Biochemist: A lone phenylalanine sits among the aliphatic and charged side chains of a helical site on human centrosomal protein of 57 kDa.

The target sequence is: MGHHHHHHSHMKQVSSRGGKSKKLSVTPPSSNGINEELSEVLQTLQDEFGQMSFDHQQLAKLIQESPTVELKDKLECELEALVGRMEAKANQITKVRKYQAQLEKQKLEKQ

The starting minibinder, 65 residues long, is: MTLEERLAALQAARAEAKRTLARLRQAHAESSDGVRREELKNQIRDTKRRVRDLKLEIILTKLAI

In silico complex, binder last:
């Protein structure tokens, strides 16, 4: 039941002085910093799509198990809406991938 | 089959399912017979599900490309 916010165990050497804390930077990000930020955005979007895929599977299971036509029809509407949101998320992922590819192409052309 | 060929096939299948859905909705709107209306409602429900499921397959195929 320990109540530990962060300062009384090992891996927090944080542990000393802000282990996992983000540090403020006063310098502008480099092009490598931009690529890292884009990769984090892409990973977040992909994780969210993965959660939506799990939600789709769970809704599909609930529809299969529904005891009444009324509930089944309601859940089918919800599943249709979820697929719409998955499409929007997939479009965002595609746009980020295209931007990353464009930046990589520009970087190679400058070499 | 390539992913691009699979995508094209899925898009064609979804377009056909949407045309079927439109025909079923028209037939339902024109029908006055109770047994036929119930049969059409079931076909509409099944076709709507097929259109939605094809949309998800298209999404997943696009992301795999």
């Amino acid at each position: 039941m320990g109540h530990h916010h962060h300062h009384h165990s090992h891996m927090k050497q944080v542990s000393s002085r802000g282990g996992k804390s983000k540090k403020l930077s006063v310098t502008p990000p480099s092009s490598n910093g931009i690529n890292e930020e884009l990769s984090e955005v892409l990973q977040t979007l992909q994780d969210e799509f993965g959660q939506m895929s799990f939600d789709h599977q769970q809704l599909a299971k609930l529809i299969q198990e529904s005891p009444t036509v009324e509930l089944k029809d309601k859940l089918e509407c919800e599943l249709e809406a979820l697929v719409g949101r998955m499409e929007a998320k997939a479009n965002q992922i595609t746009k980020v991938r295209k931007y990353q590819a464009q930046l990589e192409k520009q970087k190679l052309e400058k070499q | 089959m390539t992913l691009e060929e699979r995508l094209a096939a899925l898009q064609a299948a979804r377009a056909e399912a949407k045309r079927t859905l439109a025909r079923l909705r028209q037939a339902h709107a024109e029908s006055s017979d109770g047994v036929r209306r119930e049969e059409l409602k079931n076909q509409i429900r099944d076709t709507k599900r097929r259109v939605r499921d094809l949309k998800l397959e298209i999404i997943l195929t696009k992301l795999a490309i």

How do they meet?

Structural biologist: Every structure and binding effect here is a prediction, not an experimental finding. The binder uses its second helix. Its Arg45, Arg49, Arg52 and Lys55 pair with target acids, while its Leu56, Ile59, Leu60 and Leu63 cover a largely nonpolar patch that includes target Phe49. This design is our first baseline.

Biochemist: What is the expected affinity change for R52I?

Structural biologist: A large decrease. Binder Arg52 forms a salt bridge with target Glu76 and lies against Leu79, Glu80 and Val83. Isoleucine yields no reliable pose, perhaps because it lacks both charge and reach.

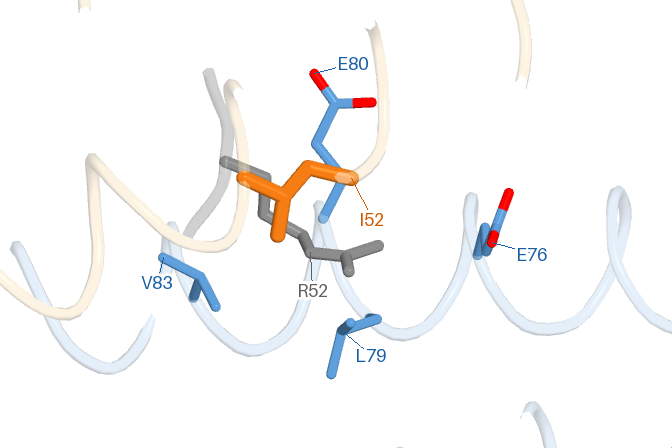
R52I near target Glu76, Leu79, Glu80 and Val83, with the old side chain gray, the new one orange and target residues blue. Here and below, any dashes link polar atoms that lie close in one sampled model; some don't hold up in repeat predictions, and the text doesn't count them.

Biochemist: Is R52Y with L63S bad news for binding?

Structural biologist: Yes, very bad in the prediction. Besides the arginine, the binder loses Leu63, which touches target Phe49, Ala90 and Ile93. The complex is too uncertain to apportion blame.

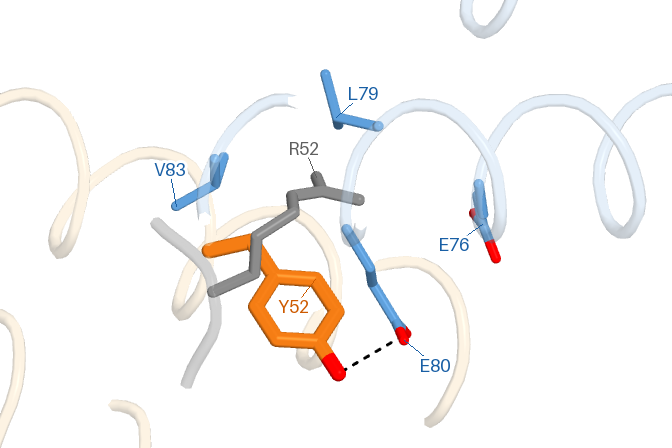
R52Y beside target Glu76, Leu79, Glu80 and Val83.

Biochemist: Suppose K55Q is present. Is the binder poorer?

Structural biologist: Yes, it is predicted to be poorer. Glutamine keeps the lysine's contact with target Val83, but the salt bridge to Glu87 becomes a hydrogen bond, probably a weaker attraction.

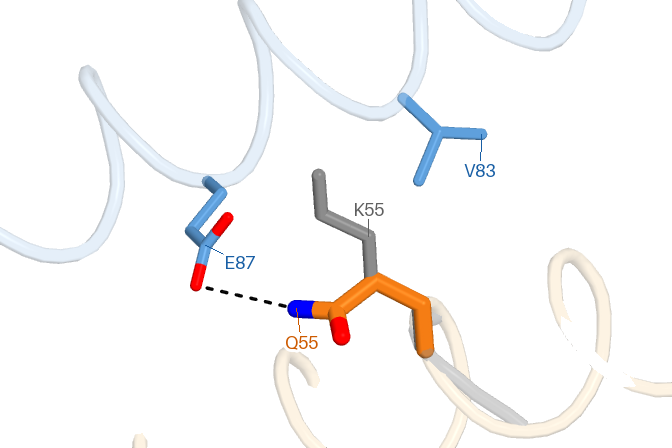
K55Q with target Val83 and Glu87, the old binder overlaid on the new pose.

Biochemist: Does R45A make it bind better?

Structural biologist: No, modelled binding is worse. Alanine gives up the salt bridge to target Asp73, and binder Arg49 now touches target Glu76 without forming its ion pair. Both losses may contribute.

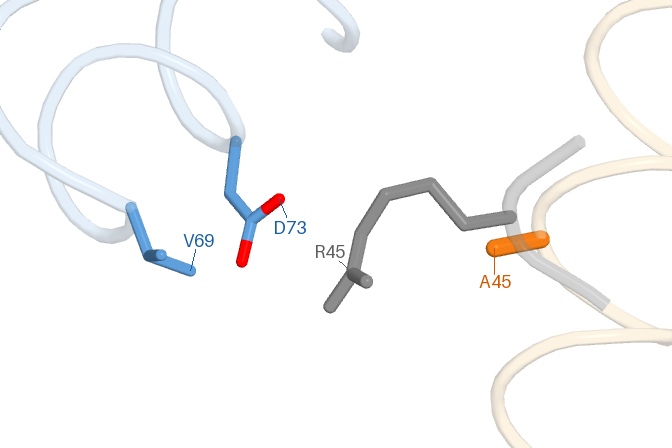
R45A near target Val69 and Asp73.

Biochemist: Does L63T bring stronger binding than the baseline's?

Structural biologist: No, predicted binding weakens sharply, and the binder cannot be placed with confidence. Threonine is shorter and more polar, so it probably covers target Phe49, Ala90 and Ile93 less well.

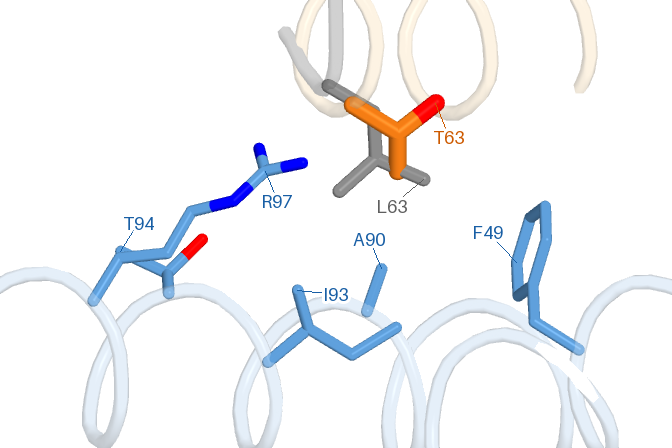
L63T among target Phe49, Ala90, Ile93, Thr94 and Arg97.

Biochemist: Is the L56N design a stronger binder than the baseline?

Structural biologist: No, it is computed to be far weaker. Binder Leu56 rests on target His56 and Met86. No dependable pose emerges with asparagine, whose small amide may offer too little packing surface.

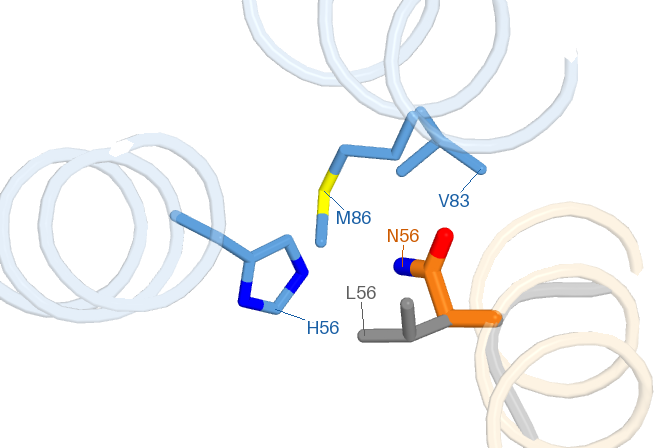
L56N overlaid on the earlier pose, with target His56, Val83 and Met86.

Biochemist: What affinity change is expected from R52Y with I59V?

Structural biologist: A large decrease, with no trustworthy pose. Valine trims binder Ile59, which contacts target Phe49 and Glu87, while tyrosine removes the charge facing target Glu76. Either could be responsible.

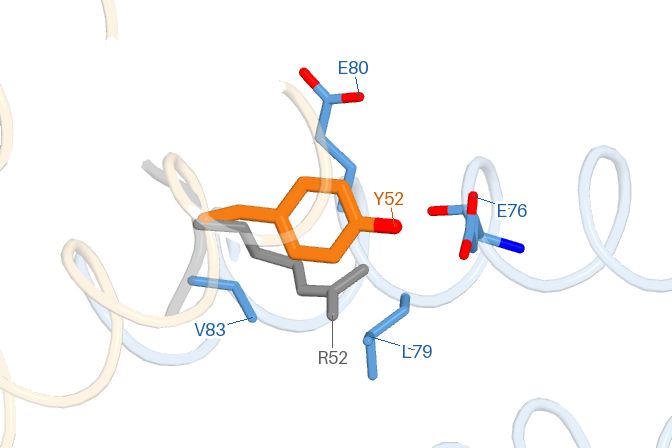
R52Y with target Glu76, Leu79, Glu80 and Val83.

Biochemist: Is combining I59Y and L63F bad news?

Structural biologist: Yes, predicted binding falls steeply. Both original side chains touch target Phe49. Two added rings might crowd that patch, but there is no settled pose to confirm it.

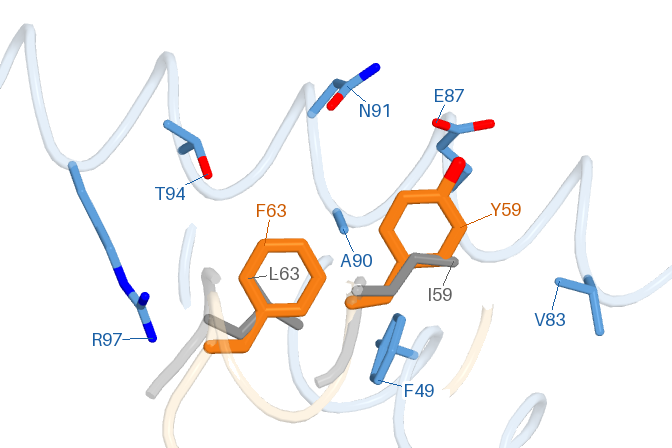
I59Y and L63F overlaid on the earlier pose, with target residues including Phe49, Glu87 and Ala90.

Biochemist: Suppose the mutation is L63Q. Is that a poorer binder?

Structural biologist: Yes, poorer in the model. Glutamine keeps the packing against target Phe49 and Ala90 and the backbone hydrogen bond to Arg97, and adds a hydrogen bond to Ala90's backbone. That apparently fails to offset losing contact with target Ile93, along with binder Arg45's bridge to target Asp73.

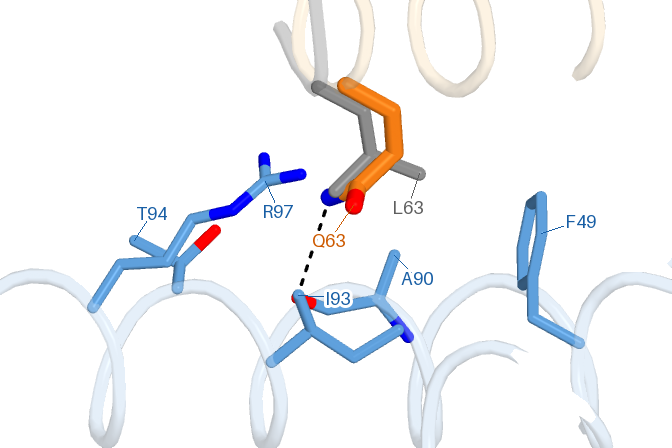
L63Q among target Phe49, Ala90, Ile93, Thr94 and Arg97.

Biochemist: Does K55V improve binding?

Structural biologist: No, it is predicted to bind much worse, with no clear docking arrangement. Valine can offer target Glu87 neither a charge nor a side-chain hydrogen bond, and it suits helices poorly. Both may matter.

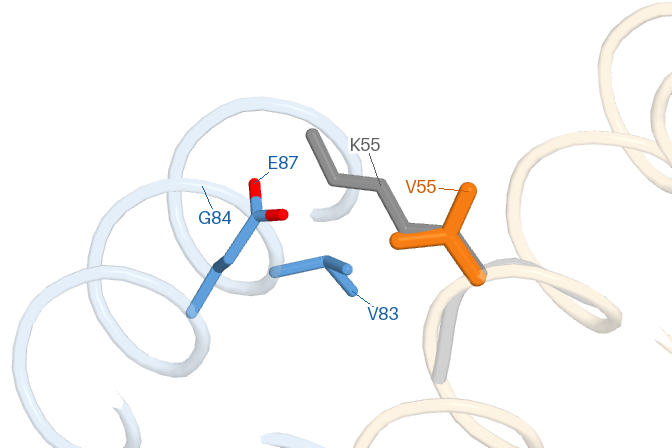
K55V overlaid on the earlier pose, with target Val83, Gly84 and Glu87.

Biochemist: Do K48R and K55Q together bring stronger binding?

Structural biologist: Yes, stronger binding is predicted. Binder Lys48 has no steady partner, whereas Arg48 forms a salt bridge with target Glu80. Binder Gln55 touches target Val83 and Glu87, hydrogen-bonding to the latter, and target Met86 shifts its contact from binder Leu56 to Ile59. Since K55Q alone is unfavorable, the gain probably comes from K48R. Both mutations enter the baseline.

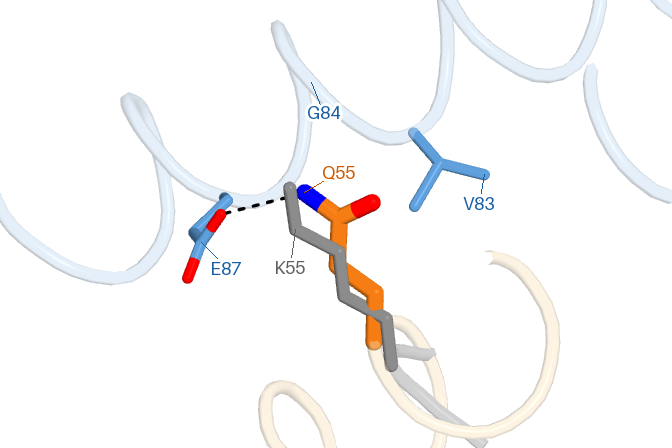
K55Q beside target Val83, Gly84 and Glu87.

Biochemist: Is the I59Y design stronger than this new baseline?

Structural biologist: No, far weaker by prediction. Binder Ile59 now fits against target Phe49, Met86 and Glu87. Tyrosine may be too bulky there, though its placement is uncertain.

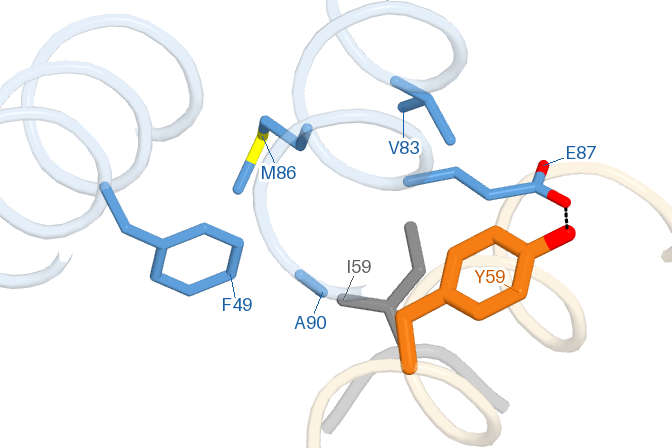
I59Y among target Phe49, Val83, Met86, Glu87 and Ala90.

Biochemist: What is the expected affinity change for R49H with L63E?

Structural biologist: A large decrease. Mostly neutral histidine replaces the arginine paired with target Glu76, and glutamate brings charge to the nonpolar patch at target Phe49. Both look costly, but no reliable pose distinguishes their effects.

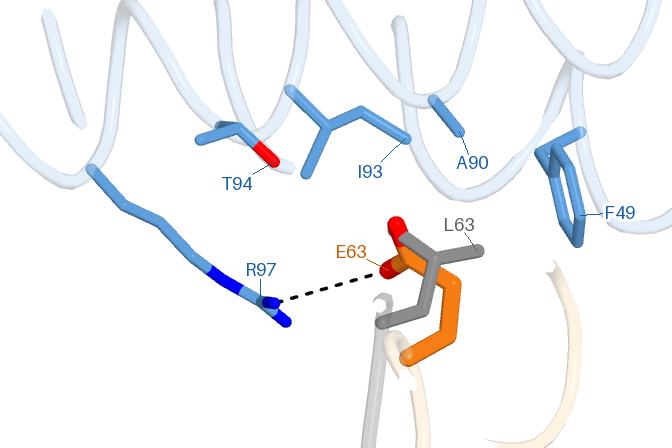
L63E near target Phe49, Ala90, Ile93, Thr94 and Arg97.

Biochemist: Is L56I bad news for binding?

Structural biologist: Yes, modelled binding drops. Isoleucine keeps the contact with target His56 and adds Val83, so the contacts do not explain the loss.

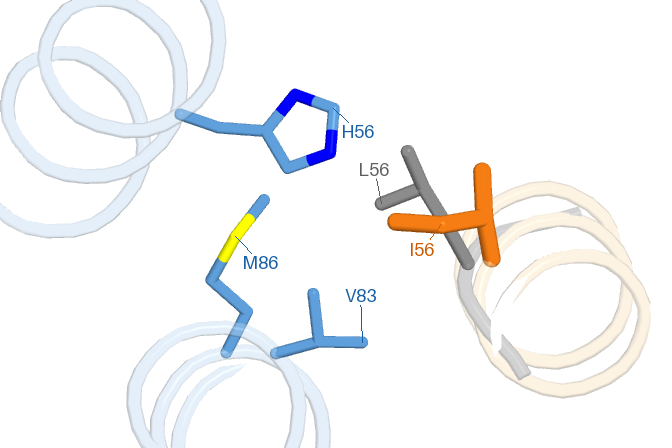
L56I beside target His56, Val83 and Met86.

Biochemist: Suppose R52Y and Q55Y are both present. Is the binder poorer?

Structural biologist: Yes, it is predicted to be much poorer, without a credible pose. The mutations replace the partners of target Glu76 and Glu87 at once, and bulky rings presumably reproduce those polar contacts badly.

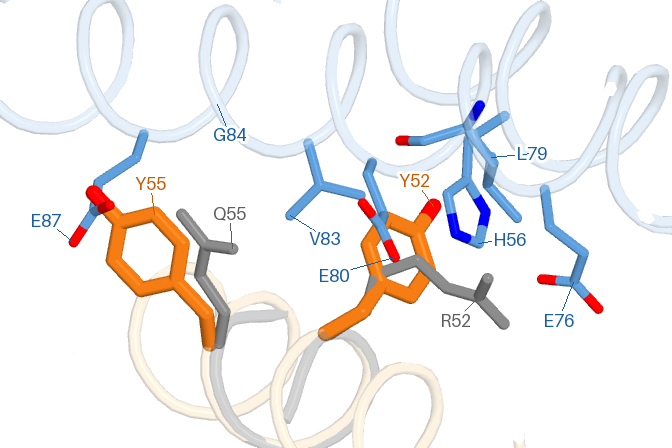
R52Y and Q55Y overlaid on the earlier pose, with target residues including Glu76, Val83 and Glu87.

Biochemist: Does R52D make it bind better?

Structural biologist: No, computed binding is far worse. Aspartate loses the bridge to target Glu76 and the contacts with Leu79 and Val83, and sits near Glu80, which likely repels it. Extra packing by binder Arg49 and Leu56 does not appear to compensate.

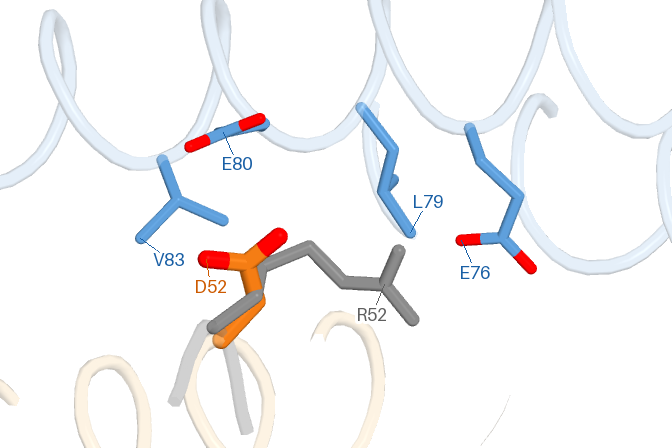
R52D near target Glu76, Leu79, Glu80 and Val83.

Biochemist: Does R52K strengthen binding over the baseline?

Structural biologist: No, predicted binding weakens greatly. Lysine still lies against target Leu79, Glu80 and Val83, but misses the Glu76 salt bridge. Positive charge alone seems insufficient without arginine's longer reach and forked guanidinium group.

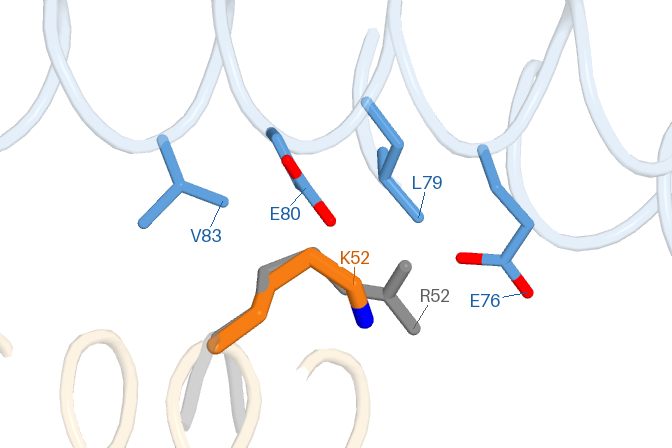
R52K beside target Glu76, Leu79, Glu80 and Val83.

Biochemist: Is the L56H design a stronger binder than the baseline?

Structural biologist: Yes, stronger in the model, and it becomes the baseline. Histidine keeps the leucine's contact with target His56 and regains Met86. Its flat ring may span the two better than leucine, isoleucine or the smaller asparagine.

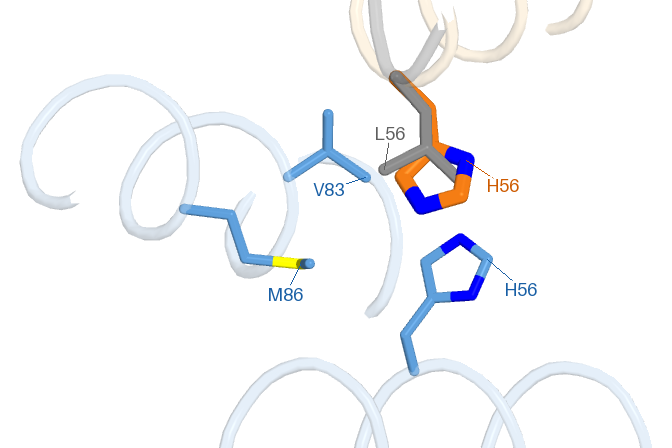
L56H with target His56, Val83 and Met86.

Biochemist: What affinity change is expected for L60I with L63F?

Structural biologist: A decrease. Binder Ile60 loses the leucine's contact with target Phe49. Binder Phe63 still touches target Phe49, Ala90 and Ile93, but lacks the backbone hydrogen bond to Arg97. Either loss could explain it.

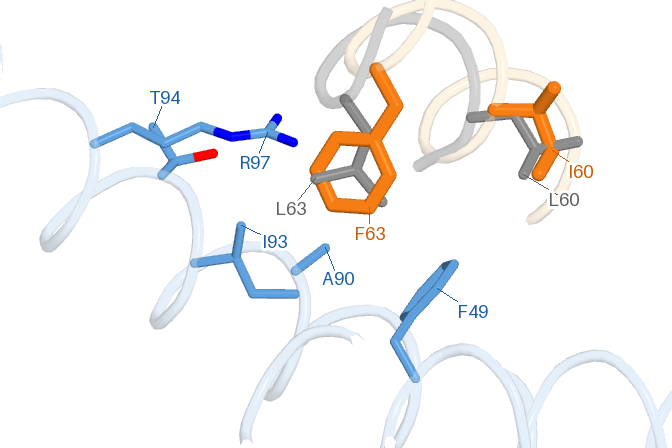
L60I and L63F near target Phe49, Ala90, Ile93, Thr94 and Arg97.

Biochemist: Which design is best overall?

Structural biologist: The one carrying K48R, K55Q and L56H. It is predicted to bind far better than the start, with a confidently modelled interface.

Its sequence is: MTLEERLAALQAARAEAKRTLARLRQAHAESSDGVRREELKNQIRDTRRRVRDLQHEIILTKLAI

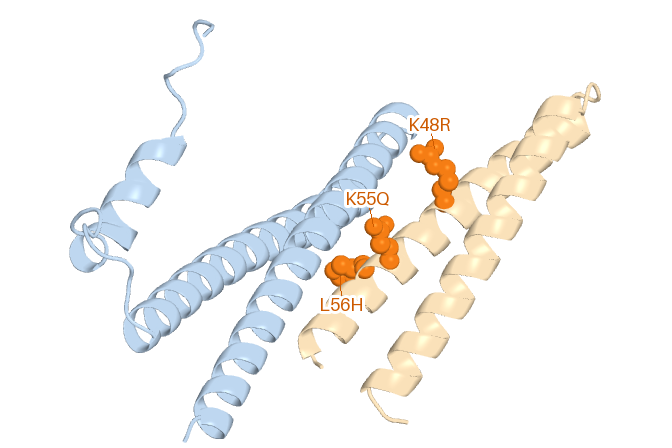
The final complex, target pale blue and binder pale orange, with the K48R, K55Q and L56H side chains as orange spheres.

Biochemist: What does this target want from a binder?

Structural biologist: The predictions favor a helix with arginines at one end of its binding face and aliphatic side chains at the other. Binder Arg48 pairs with target Glu80, and binder Arg49 and Arg52 with target Glu76. Arginine also beats alanine at binder position 45, although its salt bridge is not among the final contacts.

In the middle, binder position 55 favors a polar partner for target Glu87, with lysine ahead of glutamine when compared alone, and position 56 favors histidine against target His56 and Met86. Binder Ile59, Leu60 and Leu63 then gather around target Phe49.

The predictions argue against replacing binder Arg52, even with lysine, and against valine at 55, asparagine or isoleucine at 56, tyrosine at 59 and polar side chains at 63.